# Recognition of a cupin domain-containing protein by a helical minibinder

This site on a cupin domain-containing protein posed a problem of mixed chemistry. Its strands and loops displayed aromatic and aliphatic side chains among hydroxyls, amides and charges, so a binder had to cover nonpolar surface while leaving polar groups a partner or access to water.

Target sequence: MAQEYIKFNDTIIHQPDEFSESFASTSTNDSGRTQDGVAHNTFMFTVENFSFKATHMHPWESAQIMQMIVGQQRFKAHYFSPYYGAWRDDYFYVSQGSISAKTLELGAEDLTDLSFNMICINPL

Starting minibinder, 93 residues: SEKLEEFNQKMPNLMMEKLGEFLNSEEGKKVLDKLEKKGYKIKDVLIEFFDIFQVEQGKMGINVSSSEEEIEELLEKVIKKLLKRLKKMAKQQ

In silico complex, binder last:
């Protein structure tokens, strides 16, 4: 058994300081208000939504991640899913992200506060 | 930033809510039934939905500073284009 690492597009990337799971569902229902006895043929599904945060990156590390997630339709991730209790592969979409530089001094460049959410396109 | 975190939590929920509204509408159920008979899965619909969303978000310049009205306009446009694309998929066999 080998140590697993998060990969984007089969490439080990700078590992995050935060990788937190939340969920987004088709239903925000007030079930008591919408119920009239017609519940069949209702599509209810949930997708995983991960918060990814990374700090202390070399310029090439942050560039590698950003080039995989910015302007791309989707990317493959190897990730640990707390919902499944396992490492798995799936495809993800990123809606919005940000990054800043701690310092841009030559030879000491440090990219930090990379933050984005990645949404799994395959429902649970 | 706190604004970005709120946006990134809010937006997936709004997207899924709007998609769910569409798929459970009369028109959405009809087209999805045709797709399911052709062997398409819900993941295939999600792929199309996210692909369209990414393009339209970029075209409209939707970001953390966008109003709720601008975001709703984006989602309505995405659903409209999704319906067209799903109808095309349902006819292609």
């Amino acid at each position: 058994m080998a140590q697993e690492y998060i990969k984007f597009n089969d490439t080990i990337i700078h590992q995050p300081d935060e990788f937190s799971e939340s969920f987004a569902s088709t239903s925000t229902n007030d079930s008591g208000r919408t119920q009239d006895g017609v519940a069949h043929n209702t599509f209810m599904f949930t997708v995983e939504n991960f918060s990814f945060k990374a700090t202390h990156m070399h310029p090439w590390e942050s560039a590698q991640i950003m080039q995989m997630i910015v302007g791309q339709q989707r990317f493959k991730a190897h990730y640990f899913s707390p919902y499944y209790g396992a490492w798995r592969d799936d495809y993800f979409y990123v809606s919005q992200g940000s990054i800043s530089a701690k310092t841009l001094e030559l030879g000491a460049e440090d990219l930090t506060d990379l933050s984005f959410n990645m949404i799994c396109i395959n429902p649970l | 930033s706190e604004k970005l975190e709120e946006f990134n939590q809010k937006m997936p929920n709004l997207m899924m809510e709007k998609l769910g509204e569409f798929l459970n509408s009369e028109e959405g159920k009809k087209v999805l039934d045709k797709l399911e008979k052709k062997g398409y899965k819900i993941k295939d619909v999600l792929i199309e939905f996210f692909d369209i969303f990414q393009v339209e978000q970029g075209k409209m310049g939707i970001n953390v500073s966008s109003s709720e009205e601008e975001i709703e306009e984006l989602l309505e446009k995405v659903i409209k284009k999704l319906l067209k694309r799903l109808k095309k998929m349902a006819k292609q066999q």

Structures and outcomes alike were computed predictions, with nothing measured in a laboratory.

In the starting complex, binder helix 1 ran from target Gln96 across the strands to target Phe43, which helix 2 also touched. Helix 3 covered target Phe45, Pro123, Ile121 and Tyr93. Each candidate was made from, and compared with, the best design so far, called the incumbent.

## N8G/N13H/Q57P

With N8G/N13H/Q57P, predicted affinity worsened greatly, and the candidate was dropped. Binder Asn8 had hydrogen-bonded to target Ser95 and the Gln96 backbone, whereas glycine offered only a backbone bond to target Asn117. Binder His13 gained contact with target Ala24, but Pro57 lost the bond to target Tyr93. Glycine and proline may also have destabilized their helices.

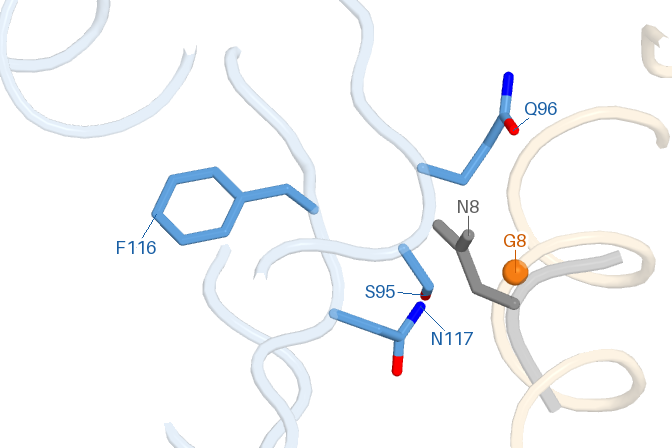
N8G near target Ser95, Gln96 and Asn117, with the old side chain gray, the new orange and target residues blue. Here and below, any dashes link polar atoms that lie close in one sampled model; a bond that most other predictions lack is treated as absent in the text.

## L46V

Relative to the incumbent, L46V neither raised nor lowered predicted affinity and was not retained. Valine in helix 3 met target Phe45 and Pro123 as leucine had, suggesting that a smaller hydrocarbon sufficed.

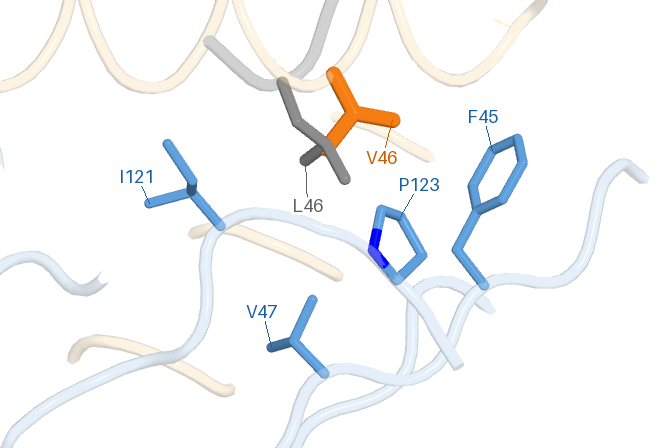
L46V beside target Phe45 and Pro123.

## K29S/L46I/D51G

The sequence containing K29S/L46I/D51G was predicted to bind more loosely and was set aside. Binder Ile46 preserved the nonpolar contacts, but Ser29 lost the hydrogen bond to the target's Asn41 backbone, and Gly51 gave up the salt bridge to target Arg74. The polar losses, or glycine's flexibility within helix 3, seemed the likelier causes.

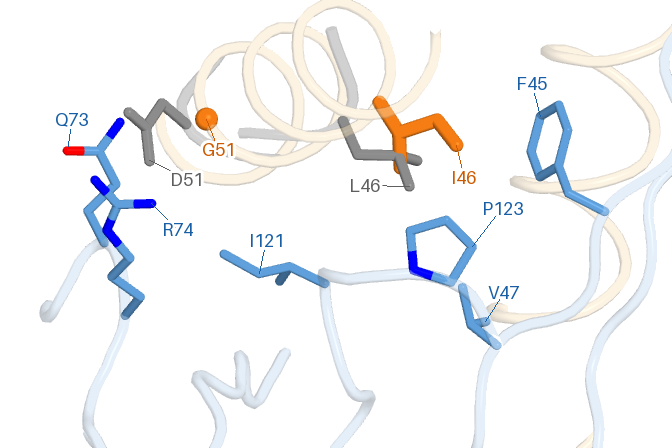
L46I and D51G with target Phe45, Arg74 and Pro123.

## E5D/M15E/N24Q

E5D/M15E/N24Q weakened predicted affinity, so the incumbent stood. Binder Asp5 kept the salt bridge to target Lys53, and Glu15 gained a hydrogen bond to target Tyr93. Binder position 24 traded its bond to the target's Phe43 backbone for one to Thr28. The new bonds perhaps failed to repay that loss and the cost of desolvating Glu15.

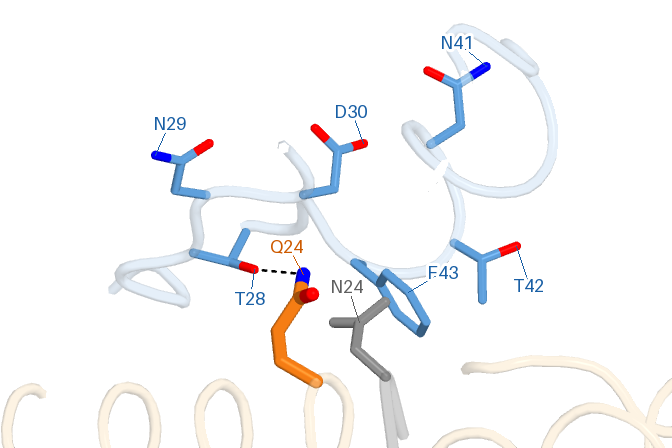
N24Q among target Thr28, Thr42 and Phe43.

## I42W/I47D/Q57G

The computed effect of I42W/I47D/Q57G was strongly unfavorable for binding, and none was kept. Binder Ile42 had rested against target Phe45 and Pro123, Ile47 had covered target Ile121, and Gln57 had bonded to target Tyr93. The candidate could not be placed reliably, so crowding by tryptophan and charge against nonpolar surface remained conjectures.

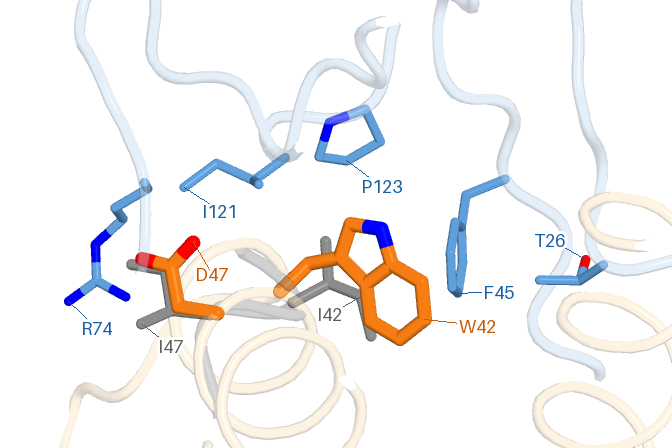
I42W and I47D laid onto the earlier design's pose, near target Phe45, Ile121 and Pro123.

## E5K

The E5K variant's predicted engagement remained steady, and it was not adopted. Reversing this helix 1 charge exchanged a salt bridge with target Lys53 for one with target Glu18, which plausibly compensated.

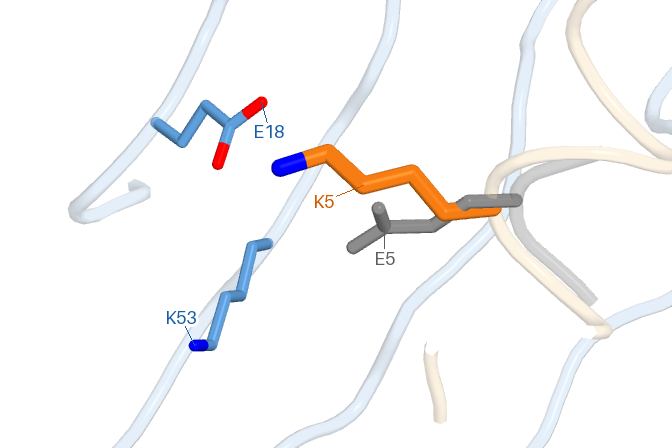
E5K with target Glu18 and Lys53.

## Q57K

With Q57K, predicted affinity was maintained, and the incumbent stayed. The binder's glutamine had hydrogen-bonded to target Tyr93, whereas lysine reached target Gln96 and the Ser95 backbone. This edge apparently offered a flexible donor alternative acceptors.

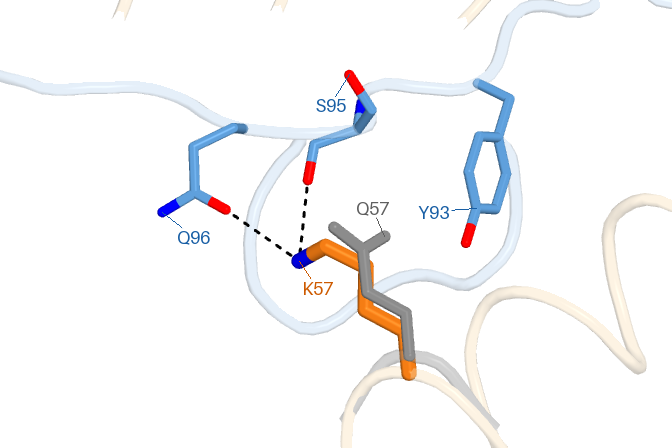
Q57K near target Tyr93, Ser95 and Gln96.

## L4M/L32F/I62V

Against the incumbent, L4M/L32F/I62V lowered predicted affinity and was discarded. Binder Met4 still lay along target Gln96 to Ser98 but lost Ser115. Binder Phe32 kept contact with target Phe43, and Val62 remained peripheral. Hydrogen bonds from binder Asn8 and Gln57 also disappeared, so the cost may have been partly indirect.

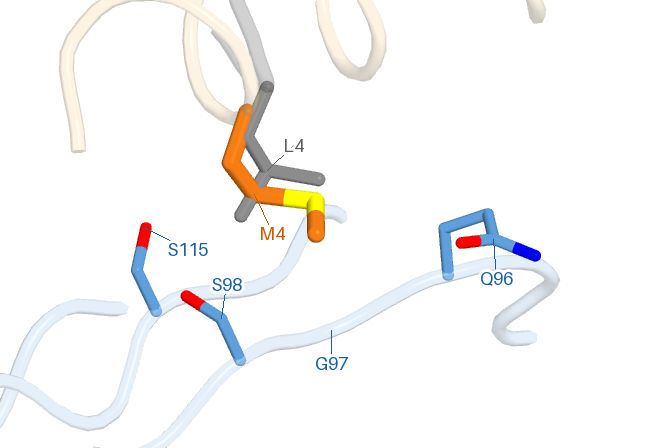
L4M beside target Gln96, Gly97, Ser98 and Ser115.

## N24D/I47V/D51Y

The candidate containing N24D/I47V/D51Y was modelled as binding more loosely and went no further. Binder Asp24, lacking the amide donor, lost the bond to the target's Phe43 backbone, and the shorter Val47 only grazed target Ile121. Binder Tyr51 leaned on target Gln73 in place of the salt bridge to Arg74. Any of these changes could have contributed.

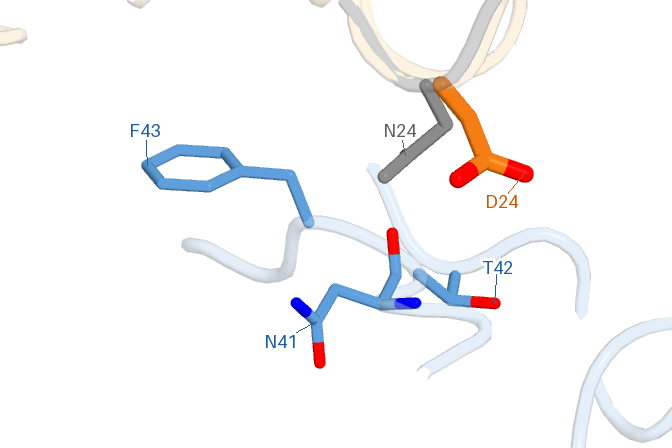
N24D near target Asn41, Thr42 and Phe43.

## E17Q/I42L/Q54E

E17Q/I42L/Q54E left predicted affinity as it was and was not carried forward. Binder Gln17 drew away from target Thr28, while Leu42 added contact with target Phe43. Binder Glu54 stayed against target Tyr93 but lost glutamine's bonds to the target's Gln72 and Gln73 backbone. Either gains offset losses, or those bonds mattered little.

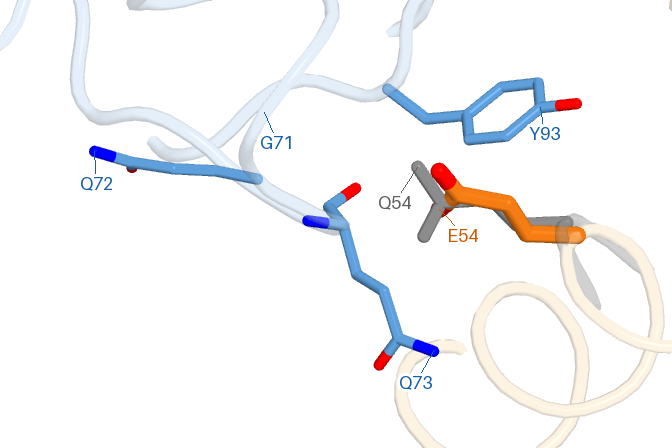
Q54E with target Gln72, Gln73 and Tyr93.

## Q54G

The computed effect of Q54G was neutral for binding, and the binder kept Gln54. Glycine surrendered the same backbone bonds and most contact with target Tyr93. This single replacement suggested that a well-connected side chain could be dispensable, perhaps because water served its partners equally well.

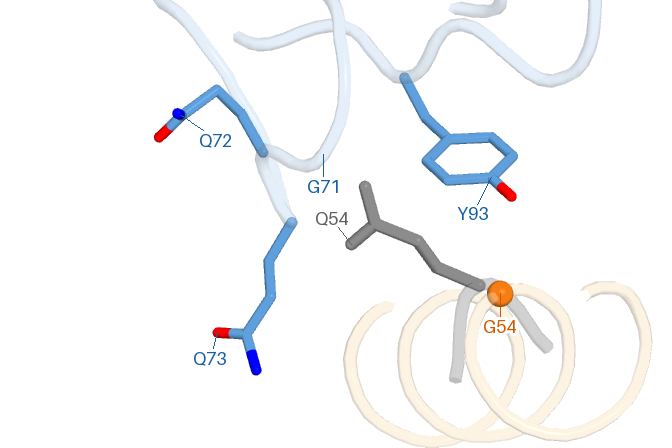
Q54G with target Gln72, Gln73 and Tyr93.

## E5T/L46K/N63D

The E5T/L46K/N63D variant's predicted engagement faded sharply, and it was rejected. No dependable arrangement emerged from which to read new contacts. Binder Glu5 had paired with target Lys53, and Asn63 had been marginal. Charge at binder position 46, where leucine had covered target Phe45 and Pro123, was a plausible but unisolated cause.

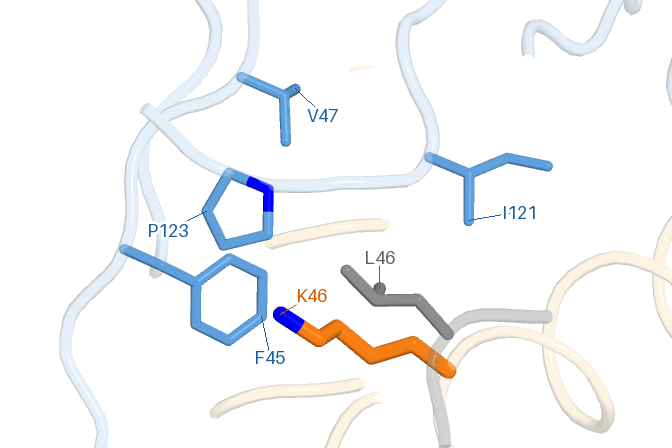
L46K near target Phe45, Val47 and Pro123.

## L32M

With L32M, predicted affinity improved, and this candidate became the incumbent. Methionine in helix 2 lay against target Phe43, as leucine had. Nearby, binder Asn24 gained contact with target Asn41 and a bond to the Thr42 backbone, while binder Lys29 released target Asn41. The flexible, unbranched side chain may have let the helices settle better around this loop.

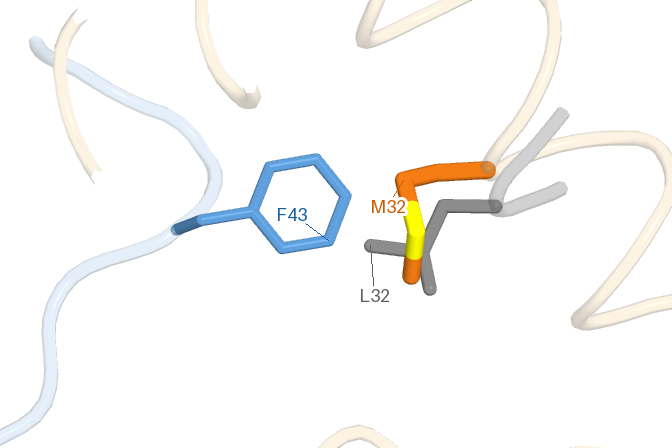
L32M beside target Phe43.

## F7K/E36G/K43Q

Relative to the new incumbent, F7K/E36G/K43Q lowered predicted affinity greatly and was dropped. Binder Phe7 had covered target Gln96, but lysine found no lasting partner, and neighboring binder Leu4 lost much of its packing. Binder positions 36 and 43 had little target contact before or after. This pointed toward position 7, although glycine could also have loosened helix 2.

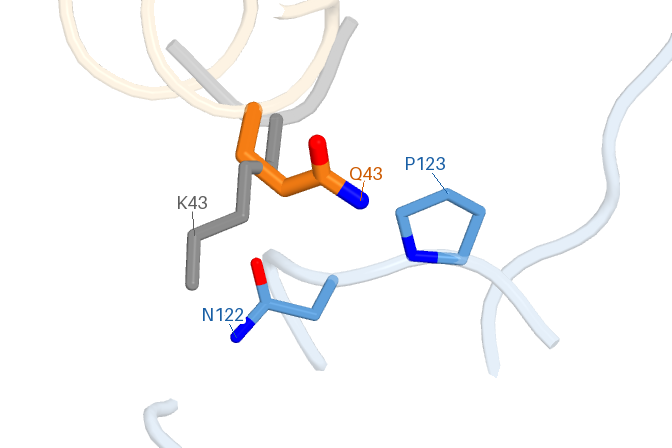
K43Q near target Asn122 and Pro123.

## F7Y

F7Y improved predicted affinity and joined L32M in the incumbent. Tyrosine preserved the ring's contact with target Gln96 without any new hydrogen bond to the target. Elsewhere, binder Asn8, Ile42 and Lys43 gained packing against target Ser95, Pro123 and Asn122, respectively, while binder Phe50 left target Ile121. The local contacts did not explain the gain.

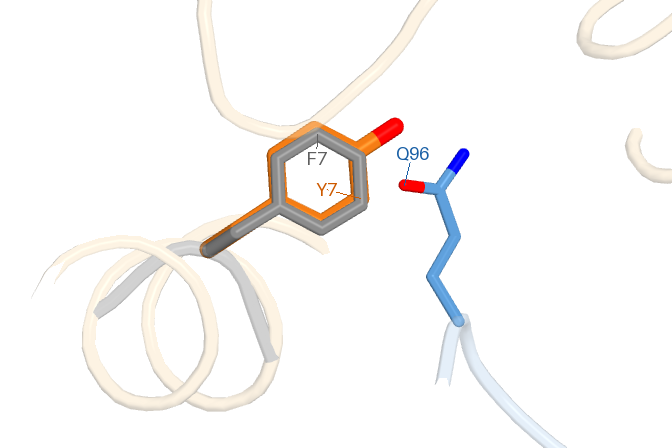
F7Y beside target Gln96.

## P12L/E17K/E36F

The computed effect of P12L/E17K/E36F was favorable for binding, and all three entered the incumbent. Binder Leu12 kept proline's contacts with target Asn49 and Ile119 and added Ala24. Where the glutamates had scarcely reached the target, binder Lys17 now met target Ser27, and Phe36 met target Phe43. Binder Tyr7, however, lost its packing against target Gln96. Broader nonpolar coverage and a more regular helix 1 were plausible benefits, but no replacement could be credited alone.

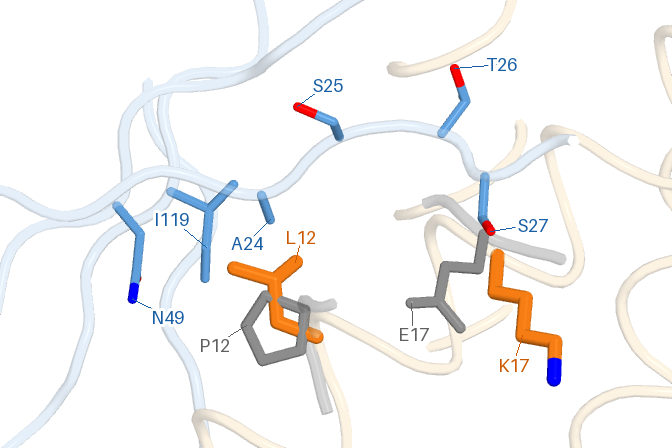
P12L and E17K with target Ala24, Ser27, Asn49 and Ile119.

## K41E/K43R/V64A

The K41E/K43R/V64A variant's predicted engagement held steady, leaving the incumbent in place. Binder Arg43 touched target Asn122 as lysine had, while binder loop positions 41 and 64 made little or no target contact, consistent with the unchanged outcome.

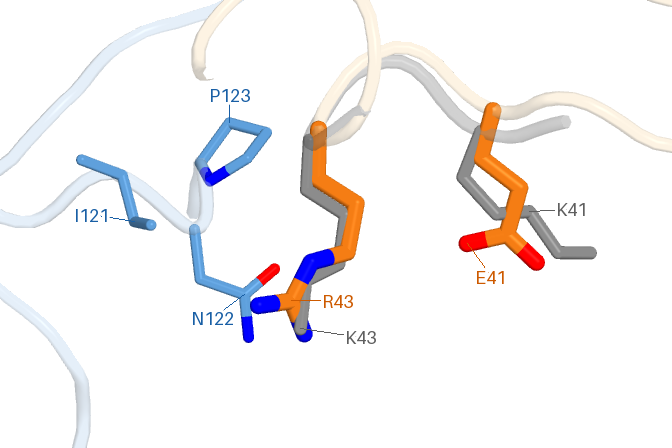
K43R and K41E shown with target Ile121, Asn122 and Pro123.

## M16W/E21A/K29H

With M16W/E21A/K29H, predicted affinity worsened greatly, and the candidate was discarded. Binder Met16 had nestled among target Ala24, Ser25, Thr26, Phe45 and Val47, and tryptophan retained all but Ser25. Binder Ala21 only brushed target Asp30, while His29 exchanged a bond to target Asn41 for packing against target His40 and Phe43. The binder shifted, and its Leu4 and Asn8 lost contacts, possibly because the bulky indole displaced helix 1.

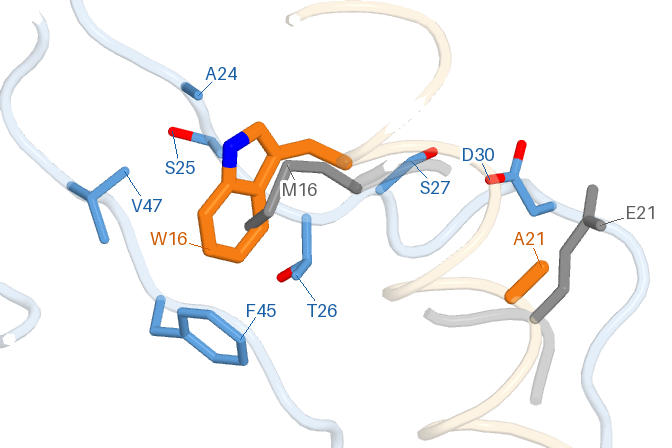
M16W and E21A with target Ala24, Thr26, Asp30, Phe45 and Val47.

## The resulting design

The best design overall carried F7Y/P12L/E17K/L32M/E36F. It was predicted to bind far better than the starting design, with a confidently modelled interface.

Final sequence: SEKLEEYNQKMLNLMMKKLGEFLNSEEGKKVMDKLFKKGYKIKDVLIEFFDIFQVEQGKMGINVSSSEEEIEELLEKVIKKLLKRLKKMAKQQ

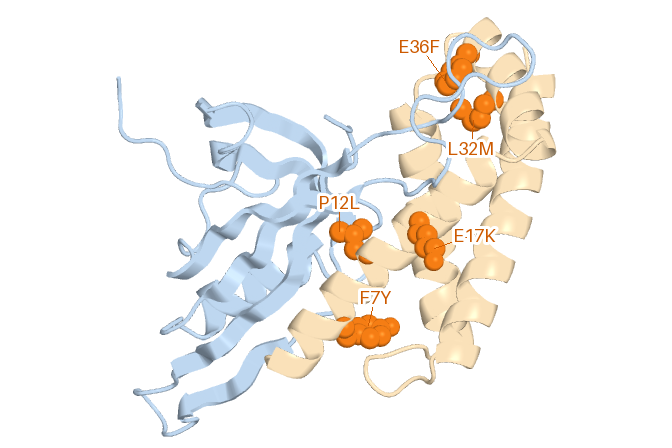
The whole final complex, with the target pale blue, the binder pale orange and side chains differing from the start as orange spheres.

## What the predictions favored

The predictions favored nonpolar cover over target Phe43, Phe45, Ile121 and Pro123, supplied by binder Leu19, Leu23, Met32, Phe36, Ile42, Leu46 and Ile47. Binder Leu12 and Met16 covered the strands, while Phe50 and Phe53, never varied, met target Tyr93. Near the target's Gln96 loop, the favored binder had Leu4 and an aromatic residue at position 7. Only Met32 and Tyr7 were isolated as improvements.

Among the binder's polar groups, the predictions favored keeping the amides of Asn8 and Asn24 against target backbone and Asp51 opposite target Arg74, although this evidence came from combined replacements. Binder positions 5, 54 and 57 each tolerated a substantial single change.

The features to avoid, likewise inferred from combinations, were charge at binder positions 7, 46 and 47, tryptophan at 16 or 42, and new helical glycines or prolines, with Gly54 the tolerated exception.